Researcher: A phenylalanine on a strand of the target sits in the middle of this site, with loops and charged side chains around it. The target is molybdopterin converting factor from Ignicoccus, and the design is a 63-residue minibinder.

Target sequence: MKVKVRFYAYLREKIKEKDEFECDCKTAKELFEELLRRYPELQREREEYKDSGLELGVLINGRDWRHLGEIEGDEVKVSVFPPAAGG

Starting binder: PRSPFDRITDADEARYYAVDYLESIIELVREIGDVDEAALRLLLRHLAALVRHWIEVARREAQ

Structure prediction before any mutation:
Amino acid sequence: MKVKVRFYAYLREKIKEKDEFECDCKTAKELFEELLRRYPELQREREEYKDSGLELGVLINGRDWRHLGEIEGDEVKVSVFPPAAGG
Amino acid sequence: PRSPFDRITDADEARYYAVDYLESIIELVREIGDVDEAALRLLLRHLAALVRHWIEVARREAQ
């Protein structure tokens, strides 16, 4: 599966604006974990604000990753927003 | 810190980040096109938090 990821807001400067990679990911959870592995800055942001109840905004093809199971298709677009509010 | 934005105590800077986040949402919607309601609600909730922070900072500066 080809992943096209875009980082928004201040993440554009902290990481980069866009990237592409291939992944054997079959589920949204696997893809989310792969993002944390590839972009250590995301894991650091997640842990820094975890106790405040804030979470990264990660969308897979325009849908919140937490509501998805299996990912369909050979290509997926991922959009990443910084932690700013809970839930 | 409660959020990455809580350290901002300057109203112009708080406005900048709120506006940048709004512009990021617009870019997302234009690029993806089919962003679902739950995803938009999440992002709009984040934007509301940034706008509230900006207004609070601006009010303190005016006093």
């Amino acid at each position: 599966m080809k992943v096209k990821v875009r980082f928004y807001a201040y993440l554009r400067e902290k990481i980069k604006e866009k990237d592409e990679f291939e992944c054997d990911c079959k589920t949204a959870k696997e893809l989310f974990e792969e993002l944390l592995r590839r972009y250590p800055e995301l894991q650091r942001e997640r842990e820094e604000y975890k106790d405040s109840g804030l979470e990264l905004g990660v969308l897979i093809n325009g849908r919140d990753w937490r509501h998805l199971g299996e990912i369909e298709g050979d290509e997926v677009k991922v959009s990443v927003f910084p932690p700013a509010a809970g839930g | 810190p409660r959020s990455p934005f809580d350290r901002i105590t300057d109203a112009d800077e708080a406005r900048y980040y709120a506006v940048d986040y709004l512009e990021s949402i617009i870019e997302l919607v234009r690029e993806i096109g089919d962003v679902d309601e739950a995803a938009l609600r999440l992002l709009l909730r984040h934007l509301a938090a940034l706008v509230r922070h900006w207004i609070e900072v601006a009010r303190r500066e005016a006093q």

Modeller: That residue is Phe81, and both binder helices lie against it. All structures and outcomes here are computed predictions, not measurements. Each variant is compared with the reference, the best design so far.

Researcher: Binder Glu27, in the first helix, forms a salt bridge with target Arg6. What happens to binding with Glu27Asp?

Modeller: Very little is predicted to change, so the reference stays. Aspartate keeps the salt bridge, suggesting that either acid can reach Arg6.

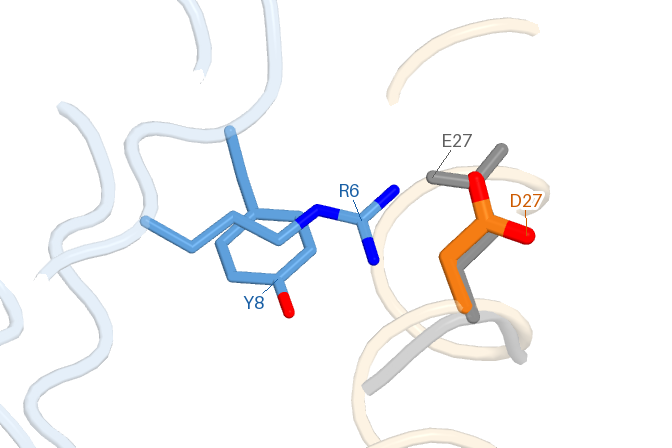
Glu27Asp, with the old side chain in gray, the new one in orange, and target Arg6 and Tyr8 in blue. In every panel, a dashed line is a polar contact in that particular model; a bond that most other predictions lack is treated as absent in the text.

Researcher: Binder Ile25, on the same helix, only grazes target Phe81. Does Ile25Phe make the binder less effective?

Modeller: Yes, in the prediction. The ring finds no stable target contact, and binder Ser24 loses its hydrogen bonds to the target. The bulk may disturb how the helix sits.

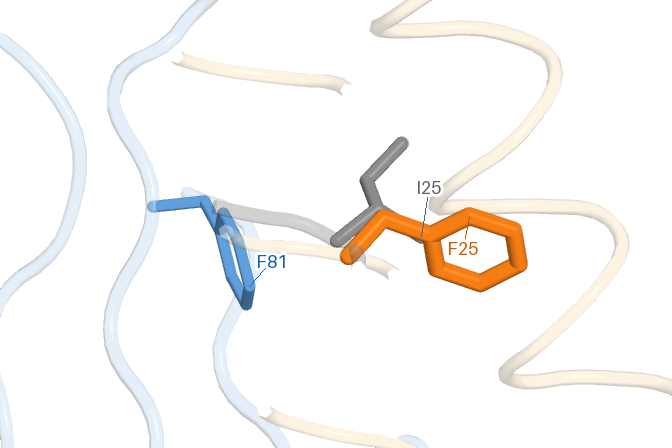
Ile25Phe beside target Phe81.

Researcher: In the second helix, binder Arg45 hydrogen-bonds to the backbone of target Gly86. Is binding gained or reduced with Arg45Ala?

Modeller: Neither; predicted binding is about the same. Alanine merely brushes target Ala85, so that bond to the target's tail seems dispensable.

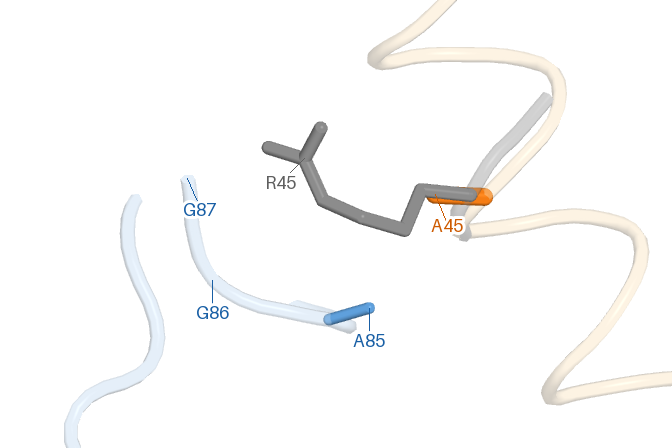
Arg45Ala near target Ala85, Gly86 and Gly87.

Researcher: Binder Leu28, in the first helix, rests against target Tyr8, Leu59 and Phe81, while Val35 in the binder's connecting loop meets target Gly62. Up, down or flat for Leu28Tyr/Val35His?

Modeller: Flat, as modelled, and neither swap is kept. Tyrosine retains leucine's partners and adds target Ser79, while histidine skims Gly62 and Arg63. The pair could hide opposing effects.

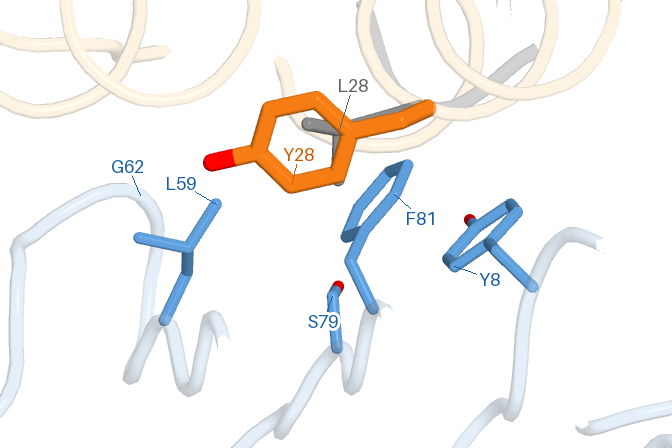
The Leu28Tyr swap among target Tyr8, Leu59, Gly62, Ser79 and Phe81.

Researcher: Binder Ser24, in the first helix, touches target Tyr8 and Phe81 and hydrogen-bonds to Arg12 and the Ala9 backbone. What happens with Ser24Val?

Modeller: Predicted binding gets much weaker. Valine touches both rings but has no hydroxyl for those bonds, and binder Leu28 loses target Tyr8 and Leu59. A branched side chain may wedge the surfaces apart.

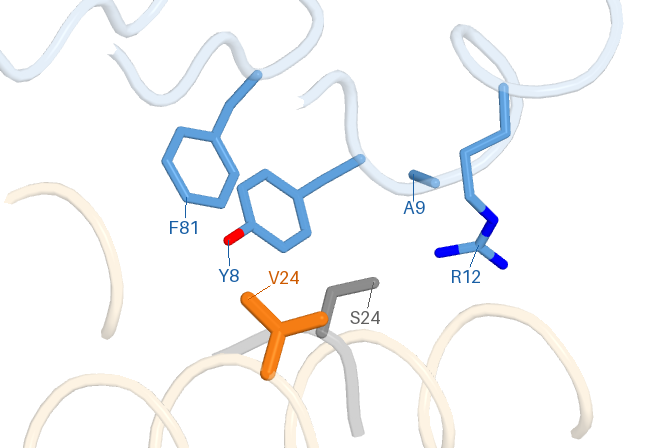
Ser24Val with target Tyr8, Ala9, Arg12 and Phe81.

Researcher: Back to binder Leu28, over target Tyr8, Leu59 and Phe81. Does Leu28Tyr alone make binding less effective?

Modeller: Yes, it is predicted to. Tyrosine again reaches target Ser79, but binder Tyr21 loses target Pro82, and binder Glu31 its hydrogen bond to target Tyr8. The hydroxyl may suit this greasy patch poorly. His35 apparently offset the cost earlier, though its contacts don't show how.

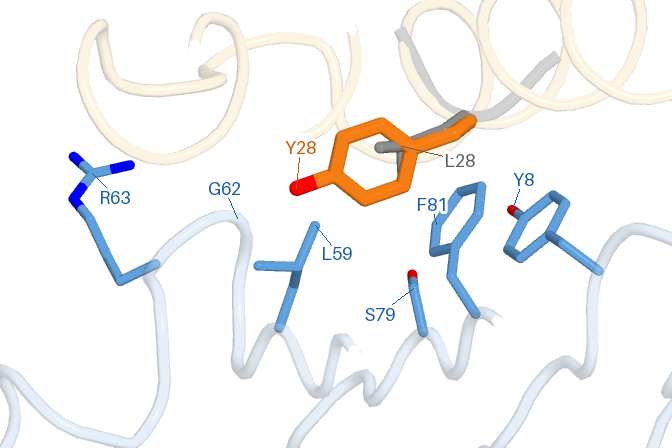
Leu28Tyr among target Tyr8, Leu59, Gly62, Arg63, Ser79 and Phe81.

Researcher: Binder Ala38, in the second helix, lightly touches target His67. Is binding gained or reduced with Ala38Ser?

Modeller: Neither, by the prediction. Serine makes the same glancing contact, and its hydroxyl seems to find no partner at this edge.

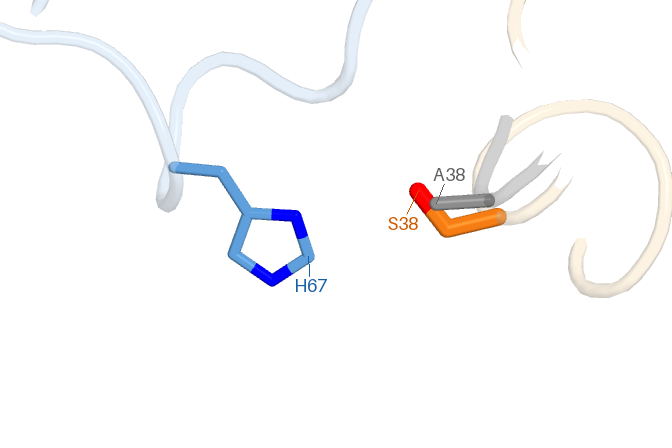
Ala38Ser beside target His67.

Researcher: Binder Arg7, in the opening loop, grazes target Tyr49, and binder Ser24 has its contacts with target Tyr8, Ala9, Arg12 and Phe81. Up, down or flat for Arg7His/Ser24Thr?

Modeller: Sharply down in predicted binding. Histidine settles against target Tyr10. Threonine keeps the ring contacts but, despite its hydroxyl, makes neither of serine's hydrogen bonds. Its resemblance to valine suggests crowding, though the two swaps aren't separated.

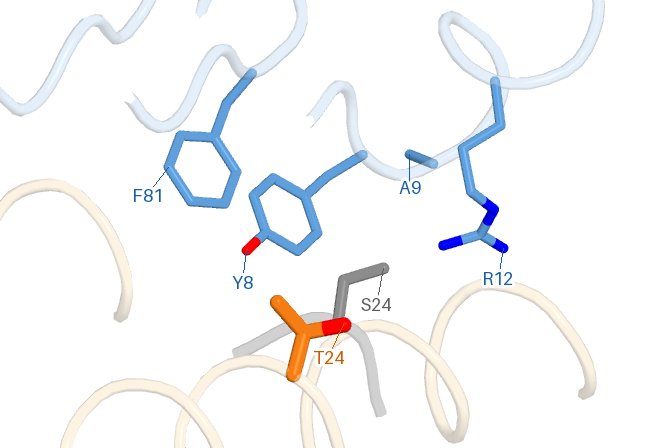
The Ser24Thr swap with target Tyr8, Ala9, Arg12 and Phe81.

Researcher: Binder Pro1 leans on target Tyr49. What happens if we go with Pro1Thr?

Modeller: Modelled binding is roughly unchanged, so the starting design is still the reference. Threonine holds no lasting contact, which suggests this chain end contributes little.

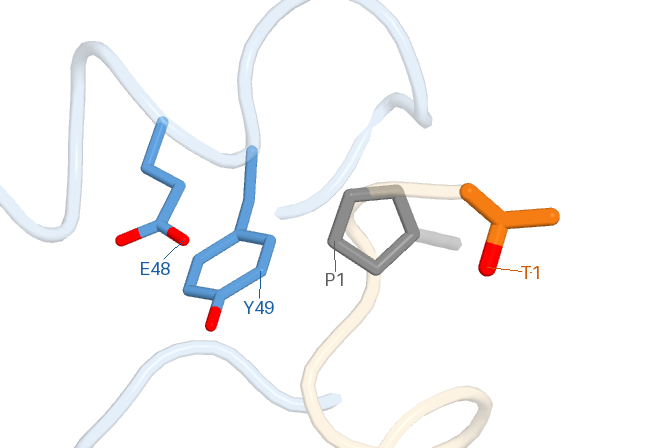
Pro1Thr near target Glu48 and Tyr49.

Researcher: Binder His46, in the second helix, lies along target Pro83, Ala84 and Ala85 and hydrogen-bonds to the Ala85 backbone. Does His46Asn make the binder less effective?

Modeller: No, it is predicted to be more effective, and it becomes the reference. Asparagine's packing narrows to Ala84. A smaller polar group may fit the target's tail more easily, but the contacts don't explain the gain.

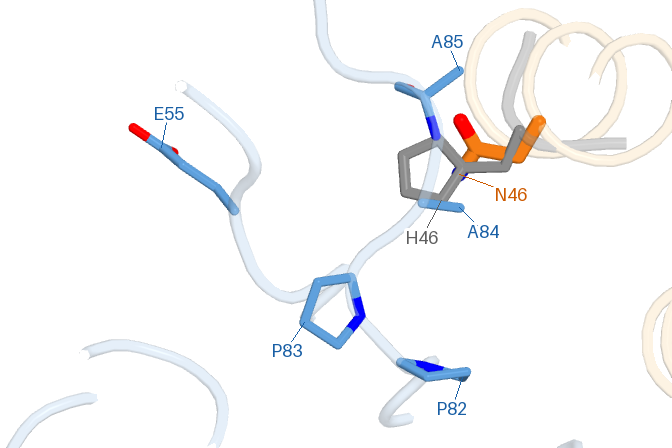
His46Asn with target Glu55 and Pro82 through Ala85.

Researcher: Binder Ile25 still only brushes target Phe81. Is binding gained or reduced with Ile25Trp?

Modeller: Greatly reduced, in the prediction. Like phenylalanine, tryptophan finds no firm target contact. Both results suggest that a large ring fits poorly here.

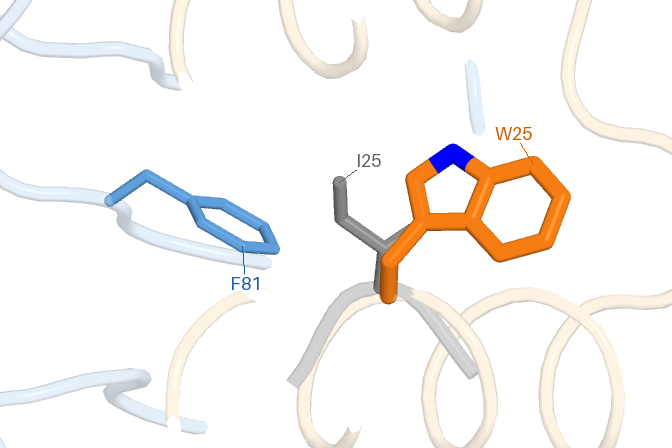
Ile25Trp beside target Phe81.

Researcher: Binder Asp36, in the connecting loop, touches target Arg63 and shares a backbone-to-backbone hydrogen bond with Gly62. Up, down or flat for Asp36Glu?

Modeller: Up, as computed, so Glu36 joins Asn46 in the reference. It keeps those contacts, lies against target His67, and hydrogen-bonds to both His67 and the Asp64 backbone. The extra methylene probably brings the same charge within reach of new partners.

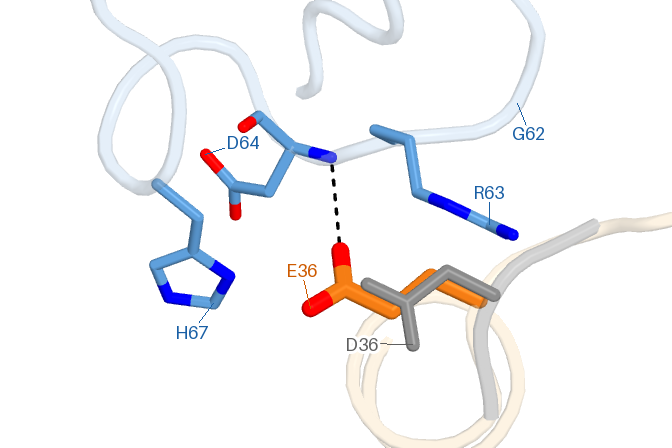
Asp36Glu with target Gly62, Arg63, Asp64 and His67.

Researcher: Binder Leu43, in the second helix, sits against target Phe81. What happens with Leu43Asp?

Modeller: Predicted binding hardly moves, and leucine stays. Aspartate still touches Phe81. Burying a charge is usually costly, so this position may be partly open to water.

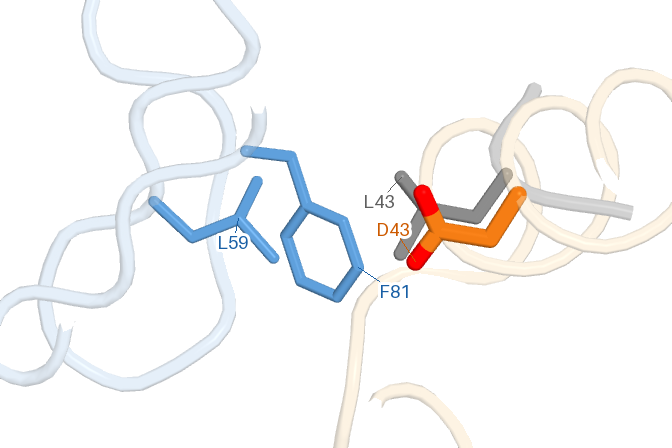
Leu43Asp near target Leu59 and Phe81.

Researcher: Binder Ser24 still nestles by target Tyr8 and Phe81, bonding to Ala9 and Arg12. Does Ser24Trp make the binder less effective?

Modeller: Yes, far less in the model. Tryptophan touches target Tyr8, Ser79 and Phe81 and hydrogen-bonds to Tyr8, but serine's bonds vanish and binder Leu28 again loses target Tyr8 and Leu59. The large ring seems to gain contacts at its neighbour's expense.

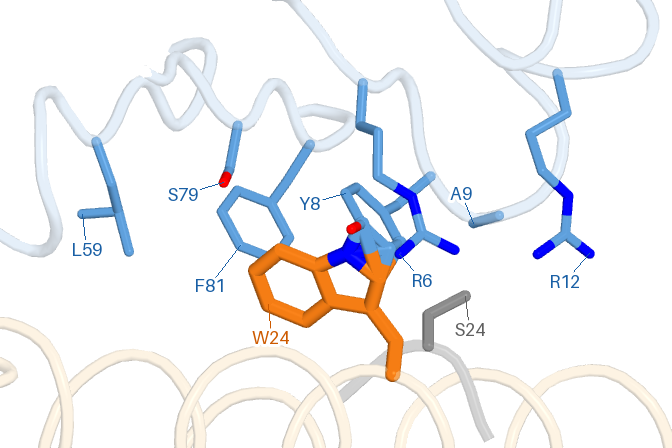
Ser24Trp among target Arg6, Tyr8, Ala9, Arg12, Leu59, Ser79 and Phe81.

Researcher: Binder Leu28 covers target Tyr8, Leu59 and Phe81. Binder Asn46 touches target Ala84 and, in this comparison, bonds to the Ala85 backbone. Is binding gained or reduced with Leu28Phe/Asn46Lys?

Modeller: Gained, by the prediction, and both swaps enter the reference. Phenylalanine keeps leucine's partners and adds target Gly62 and Ser79, offering a ring without tyrosine's hydroxyl. Lysine stays against target Ala84 and hydrogen-bonds to the Glu55 and Ala84 backbones. Nearby, binder Tyr21 gains a bond to the target's Pro82 backbone, while binder Ser24 loses target Arg12 and Phe81. Either swap, or both, could account for the gain.

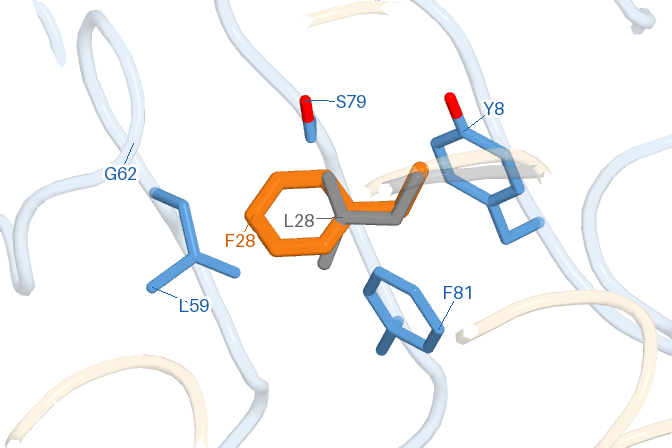
The Leu28Phe swap among target Tyr8, Leu59, Gly62, Ser79 and Phe81.

Researcher: Binder Phe28 now spans target Tyr8, Leu59, Gly62, Ser79 and Phe81. Up, down or flat for Phe28Val?

Modeller: Far down, as predicted. Valine reaches only Tyr8 and Phe81, and binder Leu43 also loses target Leu59. The short side chain probably leaves this hydrophobic patch underfilled.

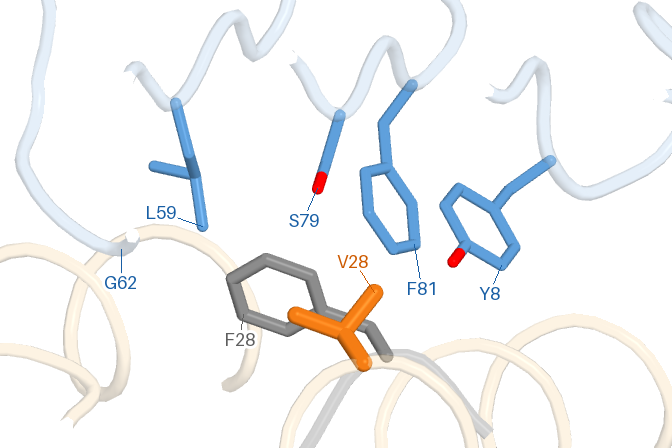
Phe28Val among target Tyr8, Leu59, Gly62, Ser79 and Phe81.

Researcher: Binder Arg2, in the opening loop, now skims target Tyr49, Ser52 and Leu54, while binder Ser24 touches target Tyr8 and bonds to the Ala9 backbone. What happens with Arg2Tyr/Ser24Leu?

Modeller: Expected binding gets much weaker. Tyrosine skims the same residues. Leucine meets target Tyr8, Ala9 and Arg12 without the hydrogen bond, and binder Tyr21 and Ile25 lose target Pro82 and Phe81, respectively. Crowding at position 24 would fit the earlier variants, though Tyr2 may contribute.

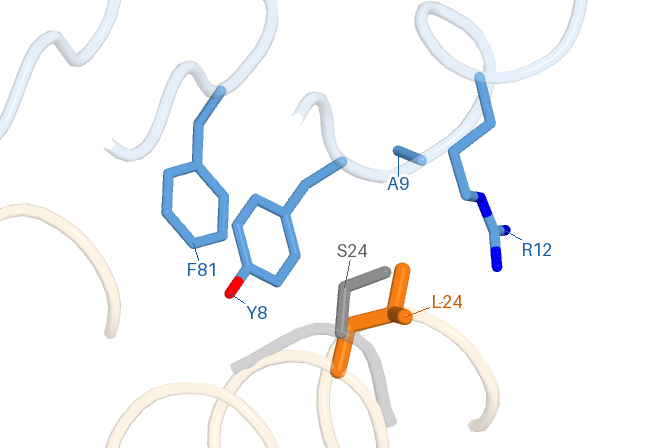
The Ser24Leu swap with target Tyr8, Ala9, Arg12 and Phe81.

Researcher: Which design comes out best overall?

Modeller: The one carrying Leu28Phe/Asp36Glu/His46Lys. Its predicted binding is far better than the starting design's, and its interface is modelled with confidence.

Final binder: PRSPFDRITDADEARYYAVDYLESIIEFVREIGDVEEAALRLLLRKLAALVRHWIEVARREAQ

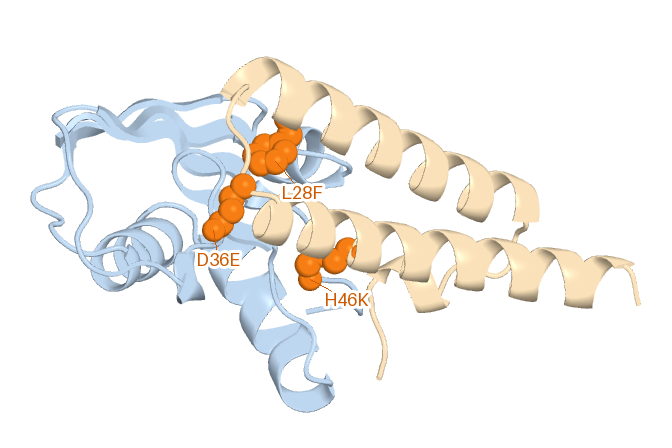
The final complex, with the target in pale blue, the binder in pale orange, and the side chains changed by Leu28Phe/Asp36Glu/His46Lys as orange spheres.

Researcher: So what does this target want from a binder?

Modeller: The predictions favor a small residue and a large one, a turn apart on the first helix. At binder position 24 they favor serine, tucked beside target Tyr8 and bonded to the Ala9 backbone. Every variant with something larger there fares far worse. Size probably matters as well as hydrogen bonding, since the Arg45Ala variant loses that Ala9 bond at no evident cost. At position 28 they favor a large nonpolar side chain over target Tyr8, Leu59 and Phe81, with phenylalanine in the best design.

Around that core, they favor polar side chains that can reach the target's loops. Glutamate at binder position 36 improves on aspartate. At 46, asparagine improves on histidine, and lysine does well in company with Phe28. The best design also retains salt bridges from binder Asp20 to target Arg12, and from binder Glu27 and Glu31 to target Arg6, though no variant removes those charges.

Binder positions 1, 27, 38, 43 and 45 tolerate the one swap tried at each. What the predictions argue against is branching or bulk at 24, large aromatic rings at 25, and either valine or a lone swap to tyrosine at 28.